# Fitting an antibody to EutP

How do you grip a surface that mixes exposed charges with greasy side chains? This site, spread over helices, strands and loops, offers both, and any polar group a binder covers needs a partner to replace the water it loses. The target is the ethanolamine utilization protein EutP from Lactobacillaceae, possibly just one domain of it.

Target: MRKAMFVGAHNSGKTTLIQRLHHQKIQSSETQSIEFCDDMIDTPGEYTENRHFYTPLITTSVNAKIIAVIQSATDNRPIFPPGFVTMFQPQAIGIINKIDIATPAEIDYAVGQLREAGIQQIFKVSALTGEAIPMLNDYFAK

Starting antibody Fv: VH: QVQLVQSGAEVKKPGASVKVSCKASGYTFTTYVMNWVRQAPGQGLEWIGWIYPKSGTTKYNEKFKGRVTMTRDTSISTAYMELSRLRSDDTAVYYCATERPSSPQSLEYWGQGTLVTVSS VL: DIQMTQSPSSLSASVGDRVTITCKASQNIYDFLAWFQQKPGKAPKALIYSATSLQSGVPSRFSGSGSGTDFTLTISSLQPEDFATYYCQQNFEGPPTFGQGTKLEIK

Computed backbone of the complex, before any changes:
Amino acid sequence: MRKAMFVGAHNSGKTTLIQRLHHQKIQSSETQSIEFCDDMIDTPGEYTENRHFYTPLITTSVNAKIIAVIQSATDNRPIFPPGFVTMFQPQAIGIINKIDIATPAEIDYAVGQLREAGIQQIFKVSALTGEAIPMLNDYFAK
Amino acid sequence: QVQLVQSGAEVKKPGASVKVSCKASGYTFTTYVMNWVRQAPGQGLEWIGWIYPKSGTTKYNEKFKGRVTMTRDTSISTAYMELSRLRSDDTAVYYCATERPSSPQSLEYWGQGTLVTVSS
Amino acid sequence: DIQMTQSPSSLSASVGDRVTITCKASQNIYDFLAWFQQKPGKAPKALIYSATSLQSGVPSRFSGSGSGTDFTLTISSLQPEDFATYYCQQNFEGPPTFGQGTKLEIK
């Protein structure tokens, strides 16, 4: 069973975050950083393509302990529908990325988006600076 | 200045329902999560659930699932908590408290509390 | 559910004393801990968030320390208005839960 399935928009910093989590843990093949995609599922296209694309997401999610929903603190788009995480059996967490460049109001908005999606537990990180990445790594290792 | 003003005290019989209101002012009601917490006489604090007023999305403590409903009316910046099938051990002061999302993990502003007494 | 256990349950102290109150979580909650003050007949008042960060408007004699499972609230020089009940709260996982409270009384 995988540690987590990662979901988020392309510009959320999801790829960078996954690389930071894996590079801090494993230092073997640098040319295969993108192979962390084995633990990741891209959310294709507009978040309004709900029925056709949600079934593979639900099916894949049973192979993960945690659903990690990634939101950029600086992204003001309505990415996730209300109650998005209720379709998954595993526990869902939220990760707000890019907090190093976000205002308090932008962080408020991002938290609200994750709450609307049904998420209780929210981590605030910066994949770029490494803020709170050690804590997130420790959380996933348990 | 942030202010949360709750409805007045209520006396109920077992089996009845109660609906407590919480009117917010001094901030943008739709963007802050509203929590409900209760305190039985001489006891500690117990979280009931929250509502996100923008969407109406709720999360309930499993202890209360099936008996609690949280709603809101964004036109009057008011949140509601309804508890049904009341028992004597539901006697408590019920608080609304706002969670400021950017100040993580703290209930920063609280209503004055609403005493609900359940007695035969 | 994560259980929060406070020590002591009650404490008697004099104005000017240094007071410490502890809170233990049943599992690692990292720094996802808040402290509240409550006076009789009043709503709780937020003091500390994220284990160590002082809430705006709270006097600097209050401080929080700890991480993981063991946390401490310290009042460096007790004032008459500090006699109250104090609660810790976790909001890391599951339903947010509170400690049973610590009543701080005048000696």
């Amino acid at each position: 069973m995988r540690k987590a399935m990662f979901v988020g928009a392309h510009n959320s910093g999801k790829t960078t975050l996954i690389q930071r989590l894996h590079h801090q843990k494993i230092q073997s093949s640098e040319t295969q950083s993108i192979e962390f995609c084995d633990d990741m599922i891209d959310t294709p296209g507009e978040y309004t393509e709900n029925r056709h694309f949600y079934t593979p997401l639900i099916t894949t999610s049973v192979n993960a302990k945690i659903i990690a929903v990634i939101q950029s603190a600086t992204d003001n788009r309505p990415i996730f529908p209300p109650g998005f995480v209720t379709m998954f059996q595993p526990q869902a967490i939220g990760i707000i990325n890019k907090i190093d460049i976000a205002t308090p109001a932008e962080i408020d908005y991002a938290v609200g988006q994750l709450r609307e999606a049904g998420i209780q537990q929210i981590f605030k990180v910066s994949a770029l600076t490494g803020e709170a990445i050690p804590m997130l790594n420790d959380y996933f290792a348990k | 200045q942030v202010q949360l003003v709750q409805s007045g005290a209520e006396v109920k019989k077992p089996g009845a329902s109660v609906k407590v209101s919480c009117k917010a002012s001094g901030y943008t009601f739709t963007t802050y999560v509203m929590n409900w917490v209760r305190q039985a006489p001489g006891q500690g604090l117990e979280w009931i659930g929250w509502i996100y007023p923008k969407s109406g999305t709720t999360k309930y403590n499993e202890k209360f699932k099936g008996r609690v409903t949280m709603t809101r009316d964004t036109s009057i910046s008011t949140a509601y908590m309804e508890l049904s099938r009341l028992r004597s051990d539901d006697t408590a002061v019920y608080y609304c408290a706002t969670e400021r999302p950017s100040s993580p993990q703290s209930l920063e502003y609280w209503g004055q509390g609403t005493l609900v007494t359940v007695s035969s | 559910d994560i259980q929060m256990t406070q020590s002591p349950s009650s404490l008697s102290a004099s104005v000017g004393d240094r007071v410490t109150i502890t809170c233990k979580a049943s599992q690692n909650i990292y720094d996802f801990l808040a402290w509240f003050q409550q006076k009789p007949g009043k709503a709780p008042k937020a003091l500390i968030y994220s284990a160590t960060s002082l809430q705006s408007g709270v006097p600097s004699r209050f401080s929080g320390s700890g991480s993981g499972t063991d946390f401490t609230l310290t009042i460096s020089s007790l004032q008459p208005e500090d006699f109250a009940t104090y609660y810790c709260q976790q909001n890391f996982e599951g339903p947010p839960t509170f400690g049973q409270g610590t009543k701080l009384e005048i000696k």

H: and L: mark the antibody's heavy and light chains, each numbered sequentially; unprefixed residues belong to EutP. All structures and binding outcomes here come from computation, not experiment. A script picks the changes, and each mutant is built on and compared with the incumbent, the best design so far.

## 1. H:T57V+H:E108G

Problem: What comes of removing a hydroxyl from CDR-H2 and an acid from CDR-H3?

Solution: Computed binding goes up, making this the incumbent. H:T57 rests against E116, whereas valine packs on P82, as H:S55 now does too. A nonpolar side chain plausibly suits the proline ring. Position H:108 has no steady contact either way, but its change may still contribute.

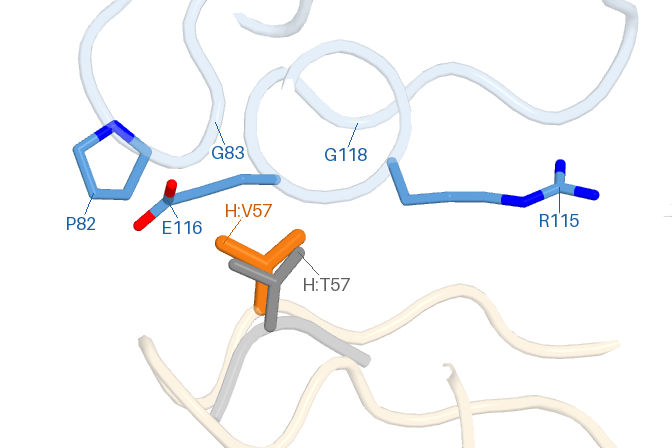
H:T57V near P82 and E116, with the old side chain gray, the new one orange and target residues blue. Throughout, dashed lines are the polar contacts of just the one model drawn; the text follows the consensus of the predictions, so the two can differ.

## 2. H:P104Y+L:F92N

Problem: Can CDR-H3 gain an aromatic ring while CDR-L3 loses one?

Solution: Predicted affinity is lower, so the incumbent stays. The tyrosine trades proline's contact with V111 for I107 and K124. L:N92 keeps the backbone hydrogen bond to Q121 and adds another bond, but loses phenylalanine's packing on F123 and Y139, probably a poor exchange.

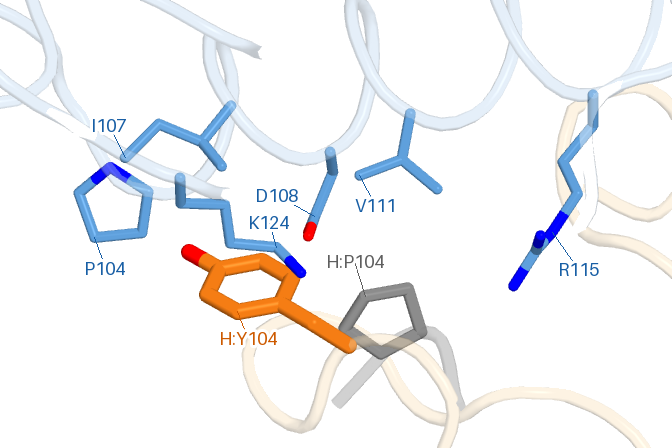
H:P104Y among I107, V111 and K124.

## 3. H:Y32A+L:Y30R

Problem: How replaceable are the tyrosines in CDR-H1 and CDR-L1?

Solution: The pair is predicted to be severely damaging and is discarded. No reliable pose emerges, so only the old contacts offer clues. H:Y32 merely grazes D108, while L:Y30 packs on M135, D138 and Y139 and hydrogen-bonds to D138 and the Y139 backbone, making it the likelier loss.

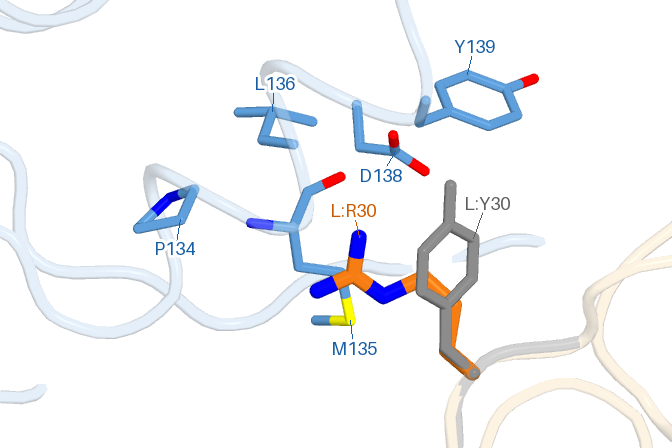
L:Y30R near M135, D138 and Y139, with the mutant overlaid on the incumbent's pose.

## 4. H:R100G+L:P96W

Problem: What if CDR-H3 sheds an arginine and CDR-L3 takes on tryptophan?

Solution: This is predicted to be advantageous, and both changes carry forward. Tryptophan packs against Q120, which proline hardly reaches. H:R100 has no steady contact to lose, and glycine may let its loop resettle: H:Q105 now packs on V111 and I122. Either change could be responsible.

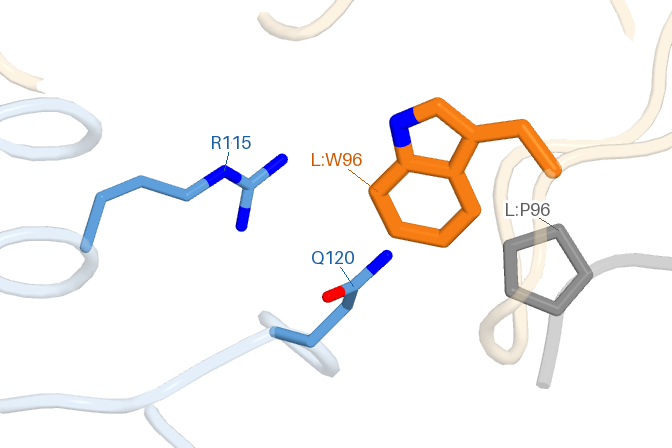
L:P96W beside R115 and Q120.

## 5. H:V33A+H:P104S

Problem: How do small side chains fare in CDR-H1 and CDR-H3?

Solution: Predicted affinity is higher, giving a new incumbent. Serine swaps proline's packing on I107 for a hydrogen bond to K124. Alanine still touches R115, and its smaller size may make room for neighbors, since H:Y52 gains packing on R115 and H:W50 on G118 and Q120.

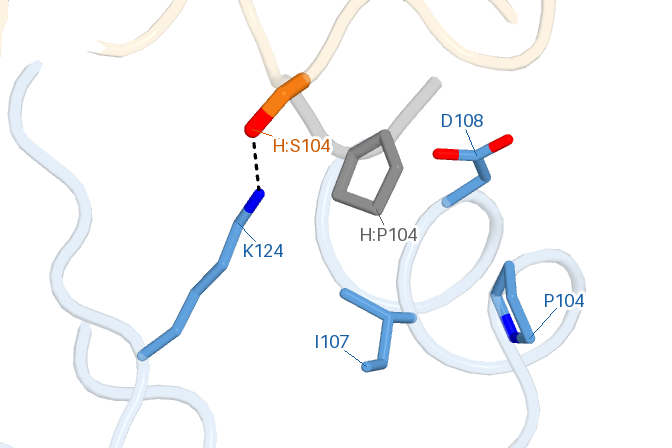
H:P104S near I107 and K124.

## 6. L:Y30K+L:W96Q

Problem: Can flexible polar side chains replace two light-chain rings?

Solution: Computed binding goes down sharply, and the incumbent holds. Lysine forms a salt bridge with D138 but loses tyrosine's contacts with M135 and K142. Glutamine only brushes Q120, where tryptophan packs on both Q120 and R115. One ion pair apparently cannot repay so much lost surface.

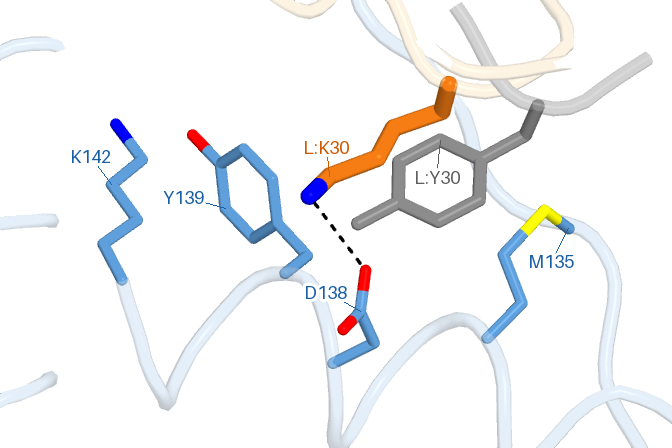
L:Y30K with M135, D138, Y139 and K142.

## 7. H:V57L+H:E99M

Problem: What happens with leucine in CDR-H2 and methionine for a CDR-H3 acid?

Solution: Predicted affinity is far lower, so neither change is kept. The pose shifts, with leucine meeting P90 and Q91 instead of P82. Methionine packs on Q120 and cannot reproduce the salt bridge from H:E99 to R115, which may be what holds the antibody in register.

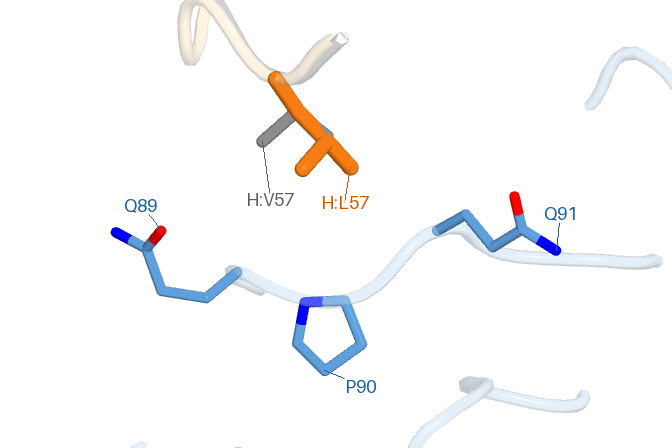
H:V57L near P90 and Q91, with the old binder overlaid on the new pose.

## 8. H:V57K+L:Y30R

Problem: Is there room for a new positive charge on each chain?

Solution: Computed binding drops steeply, and the mutant is set aside. The model cannot place it with confidence. Both changes threaten existing packing, valine's on P82 and tyrosine's on M135 and Y139, so the cause remains uncertain.

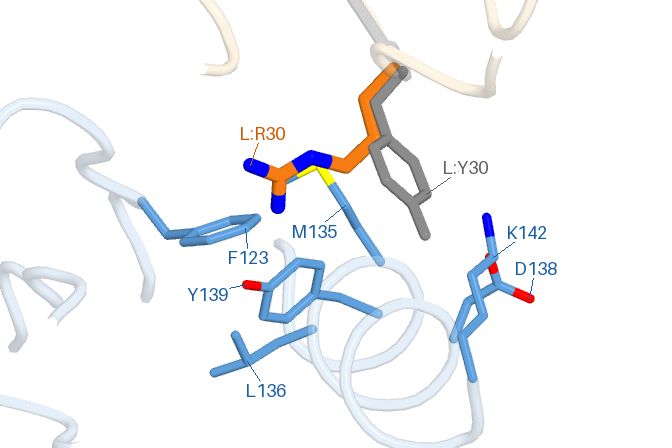
L:Y30R near M135, D138, Y139 and K142, with the mutant overlaid on the incumbent's pose.

## 9. H:Y52S+L:Y30G

Problem: What follows from trimming tyrosines in CDR-H2 and CDR-L1?

Solution: The trimming is predicted to be very damaging, leaving the incumbent in place. Serine hydrogen-bonds to E116 but gives up the ring's packing on G112, R115 and E116. Glycine scarcely reaches M135. The pose moves, perhaps because two separate supports vanish together.

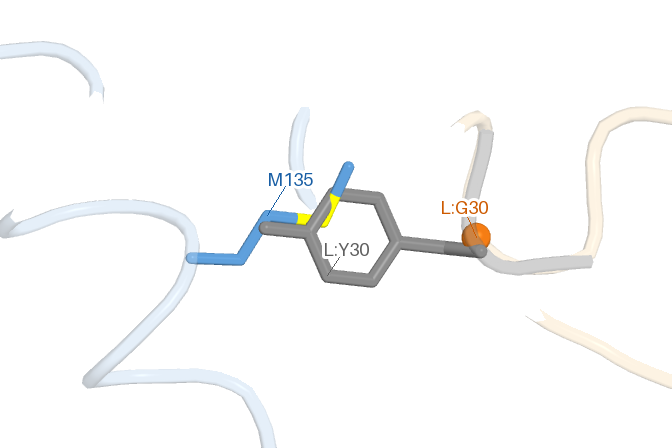
L:Y30G near M135, with the old binder overlaid on the new pose.

## 10. H:S104E+L:W96E

Problem: Does a glutamate in each CDR3 suit this surface?

Solution: Predicted affinity falls a long way, and both changes are dropped. H:E104 makes a salt bridge with K124, and L:E96 hydrogen-bonds to Q120. Yet tryptophan's packing is gone, and H:W47 and H:W50 stop packing on Q120, as they also do in mutant 6. The three tryptophans seem to work together.

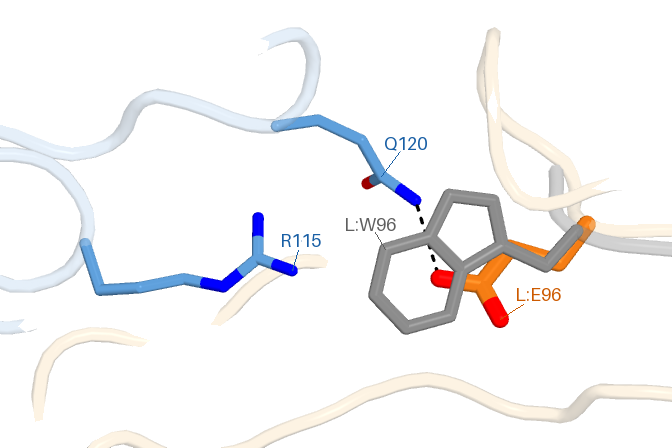
L:W96E beside R115 and Q120.

## 11. H:Q105F+L:W96P

Problem: What if CDR-H3 gains phenylalanine while CDR-L3 returns to proline?

Solution: Computed binding goes down, so the incumbent remains. Phenylalanine keeps glutamine's packing on V111, I122 and K124 but cannot make its hydrogen bonds to R115 and the I122 backbone. Proline again leaves Q120 with less packing. Both losses could matter.

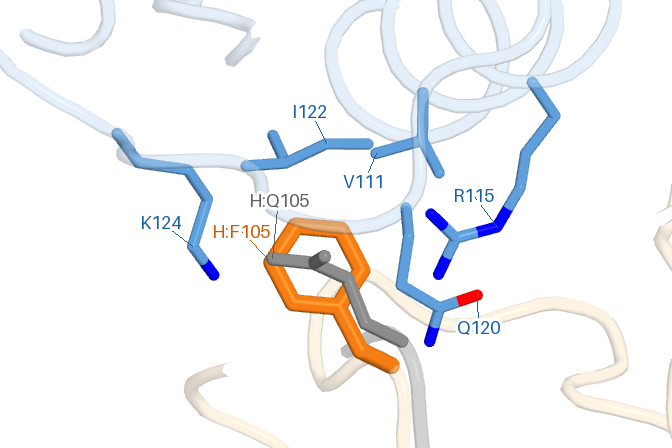
H:Q105F among V111, R115, I122 and K124.

## 12. H:E99K+L:F92W

Problem: How does a CDR-H3 charge reversal fare alongside a larger CDR-L3 ring?

Solution: The combination is predicted to be highly damaging and goes no further. There is no trustworthy pose to inspect. Lysine would put a positive charge where glutamate pairs with R115, a likely repulsion, though tryptophan might also crowd F123 and Y139.

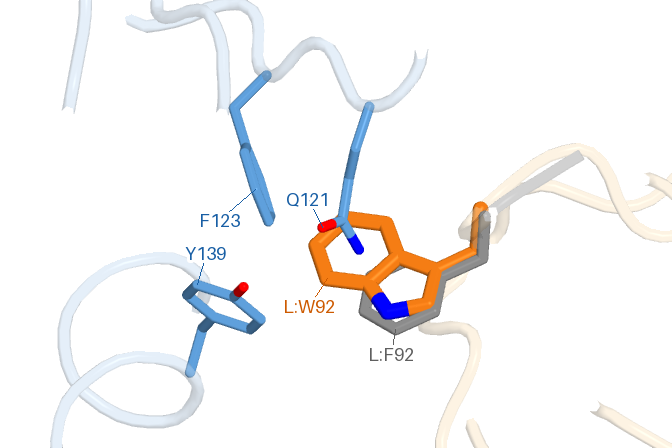
L:F92W near Q121, F123 and Y139, with the mutant overlaid on the incumbent's pose.

## 13. H:S55N+H:S104R

Problem: Can two heavy-chain serines grow into larger polar residues?

Solution: Predicted affinity is lower, and the serines stay. Asparagine still packs on P82 and E116, with its hydrogen bond now going to the E116 backbone. Arginine loses serine's bond to K124, perhaps avoiding the like charge, and lies against EutP's P104. H:K54 gains a salt bridge with E116, but H:V57 leaves P82.

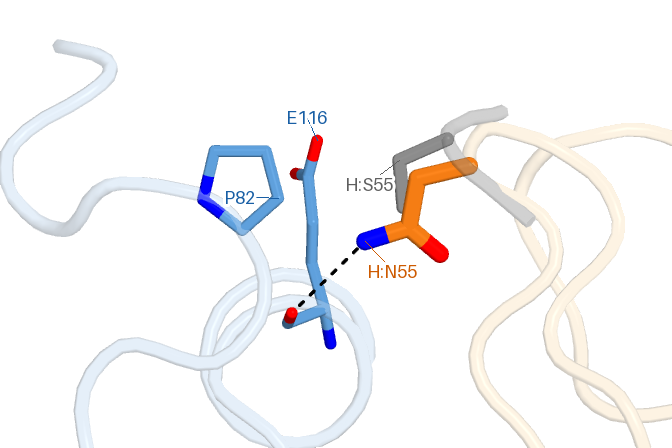
H:S55N beside P82 and E116.

## 14. H:Y32R+L:N28Q

Problem: What do arginine in CDR-H1 and a longer amide in CDR-L1 bring?

Solution: They are predicted to be tolerated, with no clear gain, so the incumbent is retained. Arginine turns tyrosine's packing on D108 into a salt bridge, possibly offset by H:S104 and H:Q105 losing contacts with K124. Both amides at L:28 only skim the target.

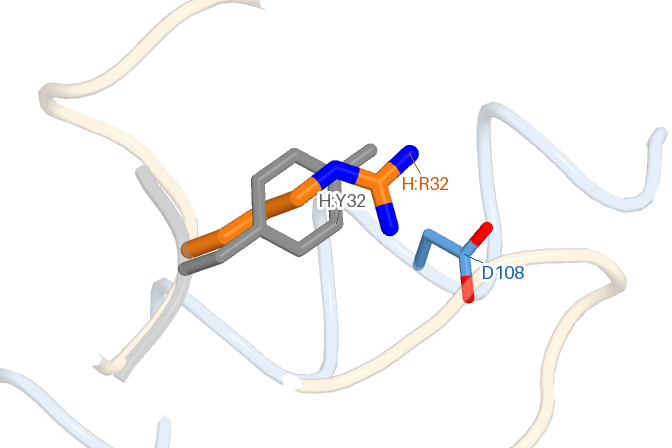
H:Y32R beside D108.

## 15. L:Y30R+L:F92Y

Problem: How does arginine in CDR-L1 combine with an added hydroxyl in CDR-L3?

Solution: Computed binding goes down drastically, and the incumbent stands. The pose is too uncertain to read. Both original rings pack on Y139, so that patch may be doubly disturbed. All three mutants carrying L:Y30R lack a reliable pose, which implicates it, although it is never tested alone.

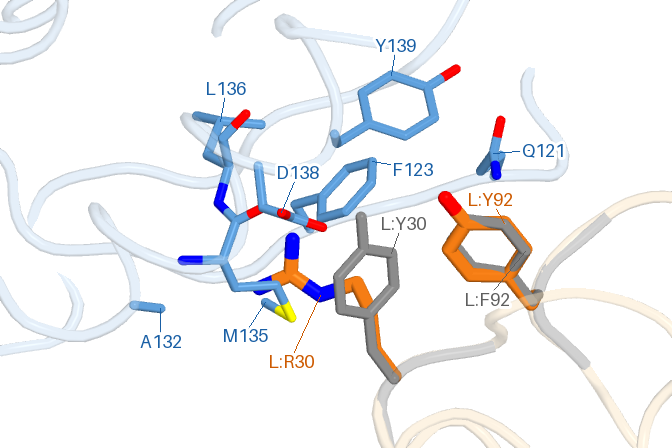
L:Y30R+L:F92Y near F123, M135, D138 and Y139, with the mutant overlaid on the incumbent's pose.

## What EutP asks of a binder

The overall best is mutant 5, carrying H:V33A+H:T57V+H:R100G+H:P104S+H:E108G+L:P96W. Its interface is confidently modelled, and its predicted binding is far better than the starting antibody's.

Final design: VH: QVQLVQSGAEVKKPGASVKVSCKASGYTFTTYAMNWVRQAPGQGLEWIGWIYPKSGVTKYNEKFKGRVTMTRDTSISTAYMELSRLRSDDTAVYYCATEGPSSSQSLGYWGQGTLVTVSS VL: DIQMTQSPSSLSASVGDRVTITCKASQNIYDFLAWFQQKPGKAPKALIYSATSLQSGVPSRFSGSGSGTDFTLTISSLQPEDFATYYCQQNFEGPWTFGQGTKLEIK

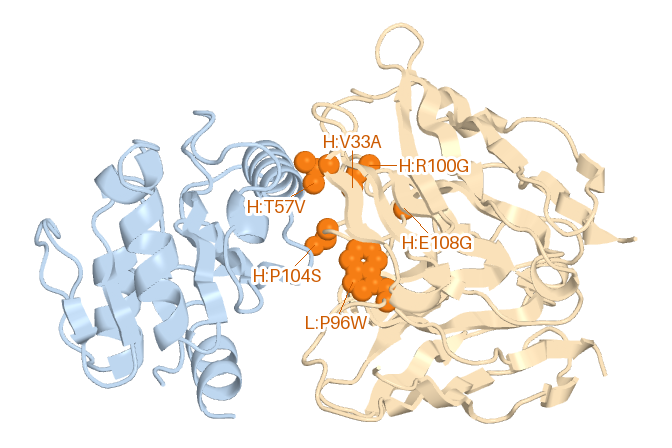
The final complex, with EutP pale blue, the antibody pale orange and side chains that differ from the start as orange spheres.

Because changes come in pairs, individual preferences are inferences. Around R115 and Q120, the predictions favor an acid at H:E99 for the salt bridge, with broad rings at H:W47, H:W50, H:Y52 and L:W96. On the patch formed by F123, M135 and Y139, they favor L:Y30 and L:F92, which combine aromatic packing with hydrogen bonds.

Elsewhere they lean toward compact side chains: alanine at H:33, valine at H:57 against P82, and serines at H:55 and H:104 for E116 and K124. An amide at H:105 supplies both packing and hydrogen bonds, while H:32 accepts tyrosine or arginine.

The predictions argue against removing or reversing the charge at H:99, and against trading the rings at L:30, L:92 or L:96 for polar contacts. None of the mutants that adds a salt bridge improves computed binding, so preserve the aromatic packing first.